# Fitting a nanobody to a bacterial DUF1905 domain

An arginine on a β-strand is the landmark of this site on a bacterial DUF1905 domain-containing protein. Nearby, a helix presents a glutamate and a phenylalanine. The binder is a 124-residue nanobody. Every structure and binding outcome here comes from computation, with no measurement behind it.

Target sequence: MNPNYSLARFTAILQKSTEKRGWTYVIWPESASFFGTRARVKVRASAEGEVFEGSFMPLGDGNHKLPLKGNFLELIEKEVGDQVSISILERLDTGPTCDIS

Starting nanobody: QVQLQQSGGGLVQAGGSLRLSCAASGRDFRYLVFGWFRQAPGKEREFVGGIYGFDSRTTYADSVRGRFTISRDDAKATVYLQMNSLKPEDTAVYYCATTNNYNDISNEENYDIWGQGTQVTVSS

In silico complex, binder last:
């Protein structure tokens, strides 16, 4: 795989939910259109050049959020409020249908 | 390498229409964001409109909203700018550009590959 290849890239601000035990995540407004689904989408991606596997999680309003784990955020030296650069490298759940509920 | 070849353009009377084409060579056309920009003589280049990958949606500068329409034909790897109700102030060199960067598509600095430019002249 070409290490500089990506399907798409975006920047976003790290956010944390105000709910109990809130997630640290980013929002990509184009995600539903890009993936062609409002269901969960598993991806291989990179953030600040560091590769990870993650899942775009449904937001209930049809959009997604992409959670990033705390130990990974420490690795890339980012925290809530910081801008991160995300590259989508590969979709990992590209089976025949994405509408299984 | 992706290359962009523009066509269309020319001289048209005010109130008329033109359709510009931007043909992409290379792979992964479907993922790409395309933007249209224009530069009138003595002015800075400005955003006209853009279309996200997978034909997801379009956005337009206020000055052309309702008159210009962007579309894409993935089978022909071509993006179009349909310009209707043309005005003399639409006179400019028009450029298409492309990127896989989905953030802030009105910002010309985010575009990696540019077409050669096409002159559009609208006479009164």
């Amino acid at each position: 795989m070409n290490p500089n290849y990506s399907l798409a890239r975006f920047t976003a601000i790290l956010q944390k939910s105000t709910e109990k035990r809130g997630w640290t995540y980013v929002i990509w407004p184009e995600s539903a259109s890009f993936f062609g689904t409002r269901a969960r989408v598993k991806v291989r991606a990179s953030a600040e050049g560091e590769v990870f596997e993650g899942s775009f999680m449904p937001l209930g309003d049809g959009n997604h959020k992409l959670p990033l784990k705390g130990n990974f955020l420490e690795l890339i030296e980012k925290e809530v409020g910081d801008q991160v650069s995300i590259s989508i490298l590969e979709r990992l759940d590209t089976g025949p249908t994405c509408d299984i509920s | 390498q992706v290359q962009l070849q523009q066509s269309g353009g020319g001289l048209v009377q005010a109130g008329g229409s033109l359709r510009l084409s931007c043909a992409a060579s290379g792979r992964d056309f479907r993922y790409l964001v395309f933007g249209w920009f224009r530069q009138a003589p003595g002015k800075e280049r400005e955003f006209v409109g853009g279309i996200y990958g997978f034909d997801s949606r379009t956005t337009y500068a206020d000055s052309v909203r309702g008159r210009f329409t962007i579309s894409r034909d993935d089978a022909k790897a071509t993006v179009y700018l349909q310009m209707n109700s043309l005005k003399p102030e639409d006179t400019a060199v028009y450029y298409c550009a492309t990127t896989n960067n989905y953030n802030d598509i009105s910002n010309e600095e985010n575009y990696d590959i540019w077409g050669q430019g096409t002159q559009v002249t609208v006479s009164s």

Numbering is sequential along each chain, not an antibody scheme. The nanobody's CDR3 loop lies along the target strand around R9, while CDR1 and CDR2 reach the helix carrying target E30 and F34. Each step changes the nanobody and is compared with the reference, the best design so far.

## Step 1: Y52D and N101T

Y52 in CDR2 packs against target E30, and N101 in CDR3 against target R9. What happens with aspartate and threonine there?

Prediction: Binding is greatly reduced, and no reliable complex emerges. Aspartate may repel E30, though the threonine could also contribute.

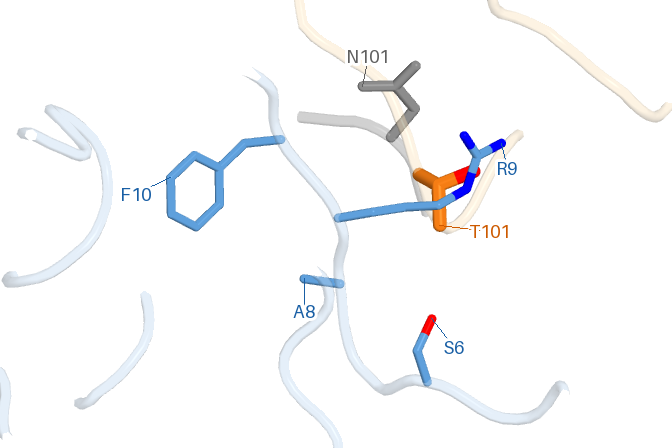
N101T overlaid on the reference pose near target A8, R9 and F10, with the old side chain gray, the new one orange and the target blue. The close-ups each come from a single predicted structure, whose polar contacts are dashed; the text counts only contacts that most of the models share.

## Step 2: D112T

D112 in CDR3 forms a salt bridge with target R9. Can a neutral threonine stand in?

Prediction: The variant underperforms in silico. T112 makes no lasting contact, and nanobody N100 stops packing against R9. The negative charge probably helps hold the arginine in place.

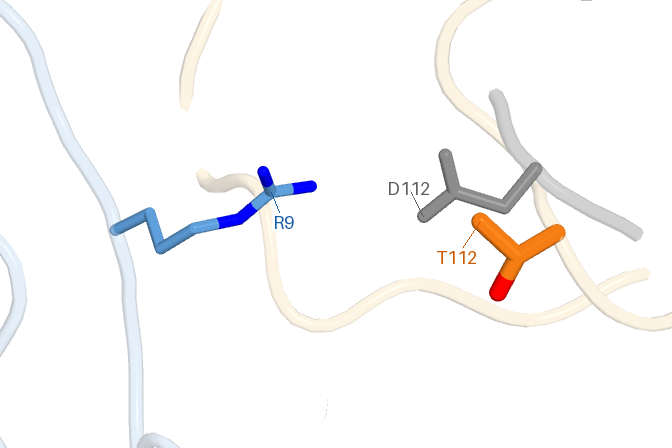
D112T beside target R9.

## Step 3: Y31F and N100D

Y31 in CDR1 rests on target L7 and F34. N100 in CDR3 hydrogen-bonds to target S6 and R9, pairs backbones with R9 and packs against A8 and R9. How do two similarly shaped replacements fare?

Prediction: Binding is sharply reduced, leaving the pose uncertain. Aspartate lacks asparagine's side-chain hydrogen-bond donor, which S6's backbone may need, but the lost tyrosine hydroxyl is not tested separately.

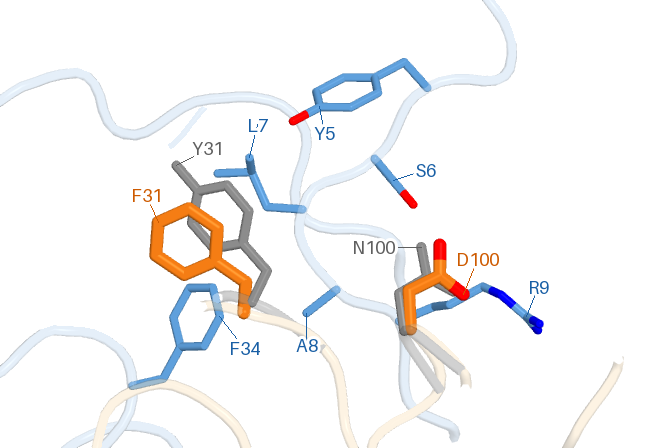
N100D and Y31F overlaid on the reference pose near target S6, L7, R9 and F34.

## Step 4: Y31F, Y52F and Y102S

Y31 touches target L7 and F34, and Y52 touches E30. Y102 in CDR3 lies against target A8, W28, E30 and F34 and pairs backbones with R9. What follows from replacing all three tyrosines?

Prediction: The design underperforms badly in silico, without a dependable pose. Serine removes a whole ring, making it the likeliest cause, although this step cannot separate the changes.

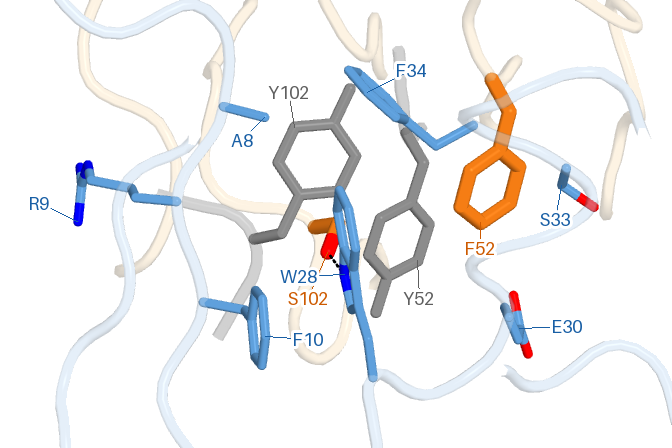
Y102S and Y52F near target W28, E30 and F34.

## Step 5: D28L and Y102F

D28 in CDR1 has no regular target partner, while Y102 sits among target A8, W28, E30 and F34. What do leucine and phenylalanine do?

Prediction: Binding is reduced. F102 keeps the tyrosine's contacts and L28 gains none, but nanobody R57 loses its salt bridge to target E30. The ring seems sufficient for packing; the loss could stem from either change.

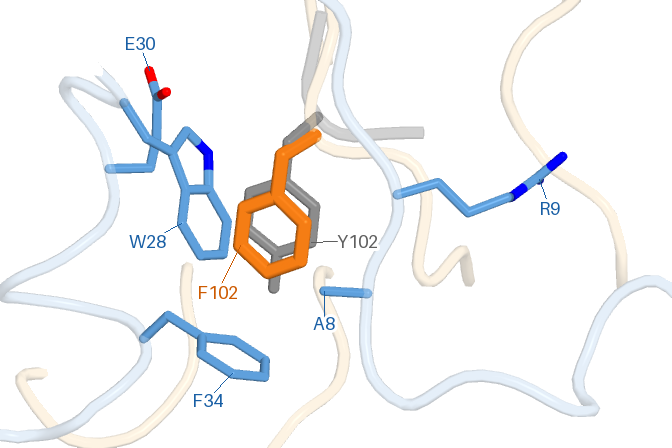
Y102F among target A8, W28, E30 and F34.

## Step 6: N100D and Y102I

N100 hydrogen-bonds to target S6 and R9, and Y102 packs between strand and helix. Do aspartate and isoleucine suit these places?

Prediction: A large reduction in binding results, with no trustworthy pose. Both the missing amide and the missing ring are plausible causes.

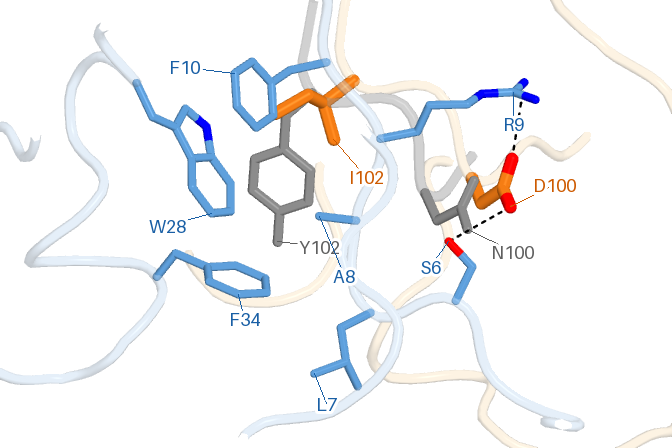
N100D and Y102I near target S6, R9, W28 and F34.

## Step 7: Y102V

Y102's contacts include the aromatic target residues W28 and F34. Is a small hydrophobic side chain enough?

Prediction: This single change greatly reduces binding, and the pose becomes unreliable. Valine is probably too short to span the surface the ring covers.

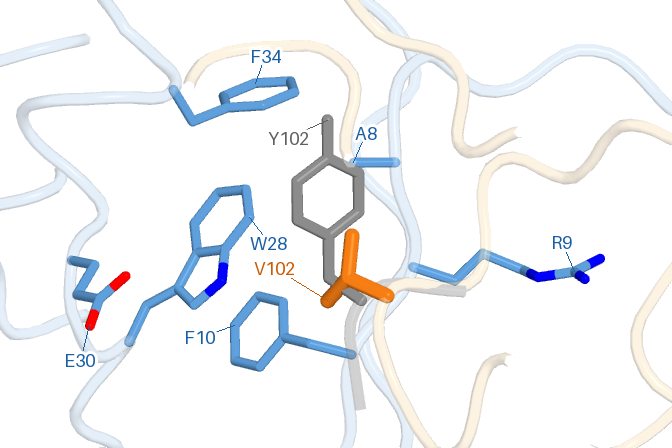
Y102V near target A8, W28, E30 and F34.

## Step 8: Y31R and N100H

Y31 lies on target L7 and F34, and N100 bonds to S6 and R9. How do arginine and histidine compare?

Prediction: The pair underperforms by a wide margin in silico and yields no convincing complex. Arginine brings charge to a hydrophobic patch and histidine may crowd the strand; either could be responsible.

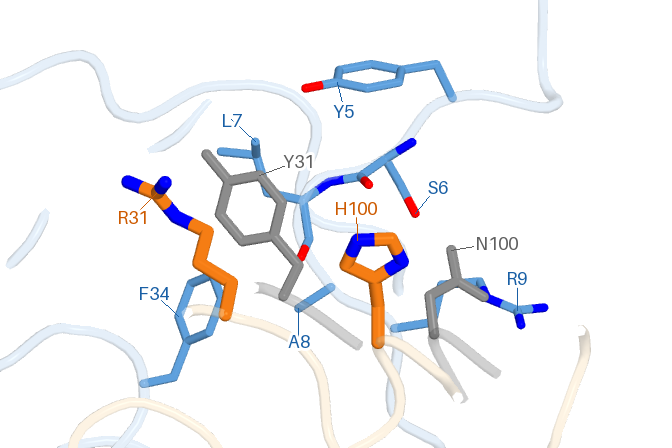
N100H and Y31R near target S6, L7, R9 and F34.

## Step 9: D28N

Nanobody D28 makes no steady contact with the target. Does neutralizing it matter?

Prediction: Binding is reduced, and the pose is uncertain. Contacts do not explain this, though the aspartate might support the shape of CDR1.

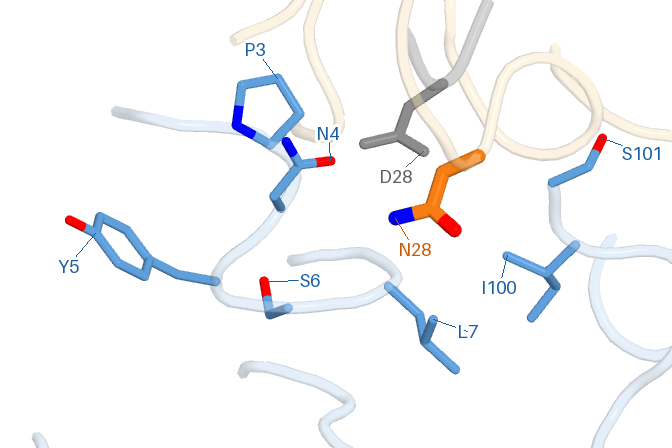
D28N near target N4, Y5 and S6.

## Step 10: N103V

N103 in CDR3 packs against target F10 and T11 and hydrogen-bonds to T11. Can valine take over?

Prediction: Binding is strongly reduced, with no credible pose. Valine's side chain cannot hydrogen-bond, which suggests that T11 needs a polar partner.

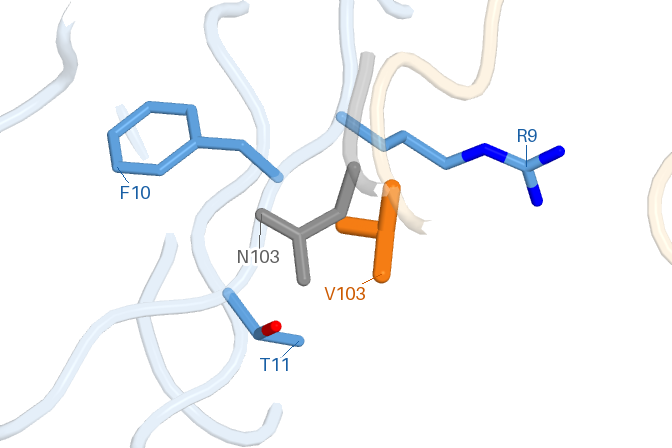
N103V beside target F10 and T11.

## Step 11: Y102S

Y102 packs against target A8, W28, E30 and F34. What does serine do here on its own?

Prediction: Serine heavily underperforms in silico, giving no reliable pose. This change alone could account for step 4, and a hydroxyl appears to be no substitute for the ring.

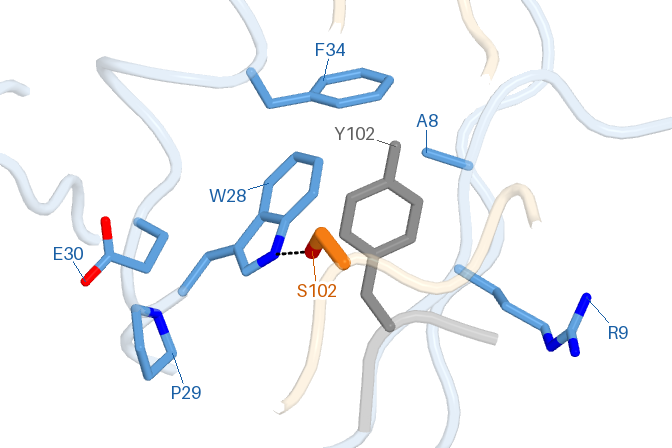
Y102S near target A8, W28, E30 and F34.

## Step 12: Y31N and N103D

Y31 packs on target L7 and F34; N103 touches F10 and hydrogen-bonds to T11. What is the effect of asparagine at 31 with aspartate at 103?

Prediction: Binding is improved, and both changes enter the reference. N31 trades packing for a hydrogen bond to L7's backbone. D103 keeps the earlier contacts and adds a hydrogen bond to T11's backbone. These bonds may secure both ends of the strand, but neither change can claim the gain alone.

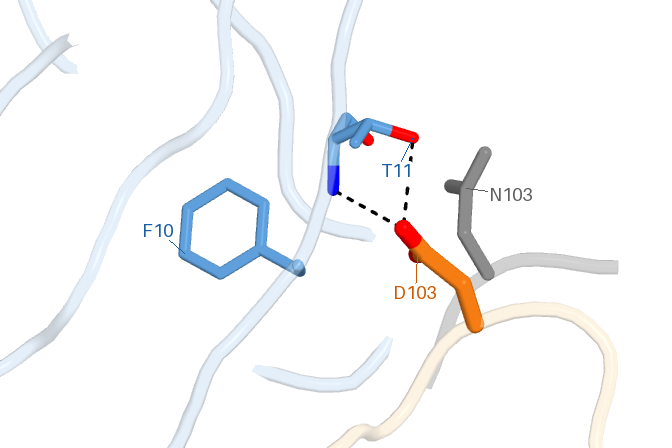
N103D beside target F10 and T11.

## Step 13: D103M and I113G

D103 engages target F10 and both the side chain and backbone of T11. I113 in CDR3 has no stable target contact. How do methionine and glycine fare?

Prediction: Binding is much reduced, and no pose is dependable. Methionine cannot reproduce the carboxylate's hydrogen bonds, and glycine may also loosen the loop.

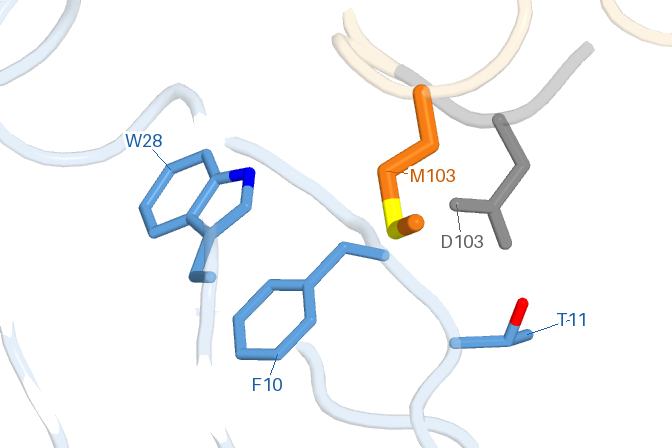
D103M near target F10, T11 and W28.

## Step 14: D28H, R30K and D103G

In CDR1, D28 now just grazes target Y5 and R30 has no steady partner. D103 holds target F10 and T11. What comes of changing all three?

Prediction: The variant falls far short in silico, lacking a well-defined pose. Removing the side chain that bonds to T11 is a likely cause, though the CDR1 changes may add to it.

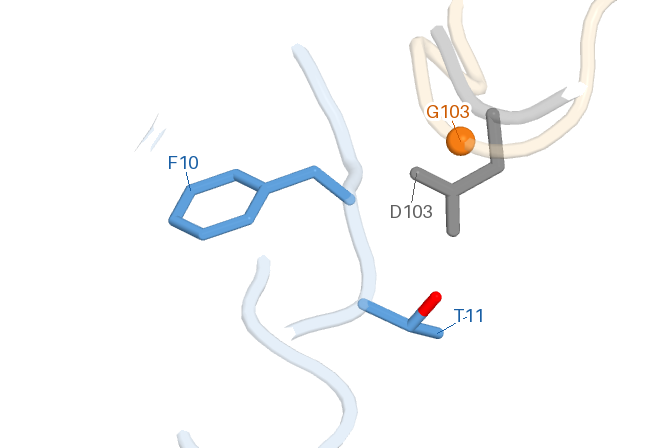
D103G beside target F10 and T11.

## Step 15: F54M

F54 in CDR2 packs against target F34. Can a flexible methionine replace the ring?

Prediction: M54 outperforms phenylalanine in silico and joins the reference. It still packs against F34, so the contacts offer no clear explanation; its flexibility may allow a better fit at the helix.

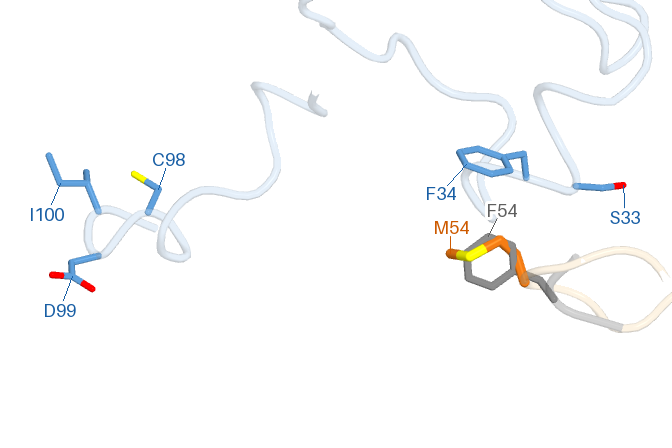
F54M near target S33 and F34.

## Step 16: I105R, E109A and D112E

In CDR3, I105 and E109 have no lasting target contacts, while D112 forms the salt bridge to target R9. What does rearranging these charges do?

Prediction: Binding is improved, and all three changes are kept. R105 forms a salt bridge with target E30, E112 preserves the one with R9, and A109 makes no steady contact. Nanobody Y52 gains a hydrogen bond to E30. M54 leaves F34 to pack on target G36 and pair backbones with S33, while N31 loses its bond to L7. The new charge pair is a plausible reason for the gain, but it is not isolated.

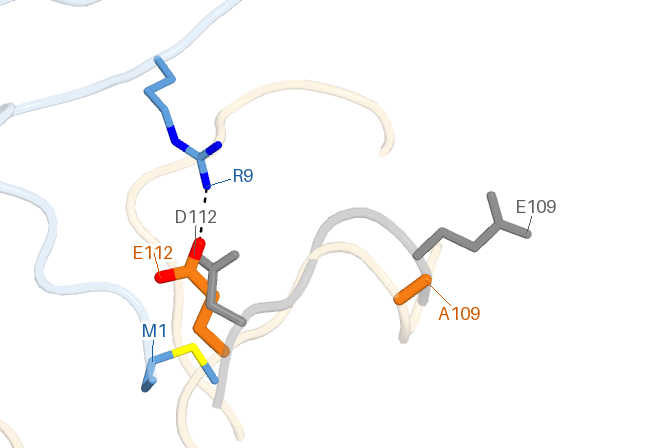
D112E and E109A with target M1 and R9.

## Step 17: D103H

D103 packs against target F10 and T11 and bonds to T11's side chain and backbone. Can another polar residue serve?

Prediction: Histidine underperforms in silico and is not kept. It retains the packing and backbone bond at T11 but loses F10 and the side-chain bond. Farther away, Y52 loses its hydrogen bond to E30 and R57 lets go of E30 and S33, although Y52 now packs on S33 and R105 on E30. The bulkier ring may shift the whole nanobody.

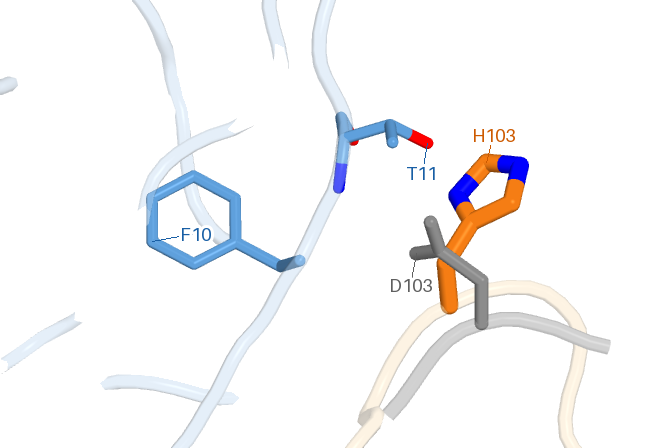
D103H beside target F10 and T11.

## The resulting design

The best design comes from step 16 and carries Y31N, F54M, N103D, I105R, E109A and D112E. Its predicted binding is greatly improved over the start, and its interface is modelled with confidence.

Final nanobody: QVQLQQSGGGLVQAGGSLRLSCAASGRDFRNLVFGWFRQAPGKEREFVGGIYGMDSRTTYADSVRGRFTISRDDAKATVYLQMNSLKPEDTAVYYCATTNNYDDRSNEANYEIWGQGTQVTVSS

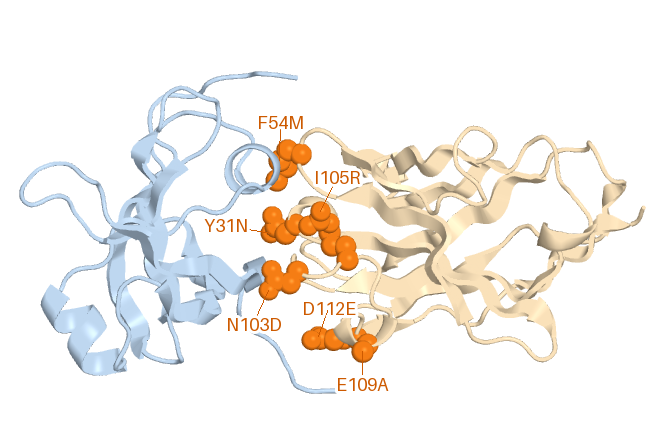
The final complex, with the target pale blue, the nanobody pale orange and side chains that differ from the start as orange spheres.

## What this target wants

The predictions favor a CDR3 that pairs backbones with target R9 through positions 100 and 102. Position 102 needs an aromatic ring against target A8, W28, E30 and F34, with tyrosine the safest choice. Position 103 suits a compact polar residue, aspartate or asparagine, that hydrogen-bonds to target T11. Asparagine is worth keeping at 100, although its replacements are tested only alongside other changes.

Complementary charges surround this core: an acid at 112 for target R9, and arginines at 57 and 105 for target E30, which nanobody Y52 also hydrogen-bonds. At the helix, the favored design places M54 and D55 against target S33 and N31 against F34.

The predictions argue against small residues at 102, valine or bulkier side chains at 103, and removing the charge at 112. They also discourage neutralizing nanobody D28, even though it scarcely meets the target.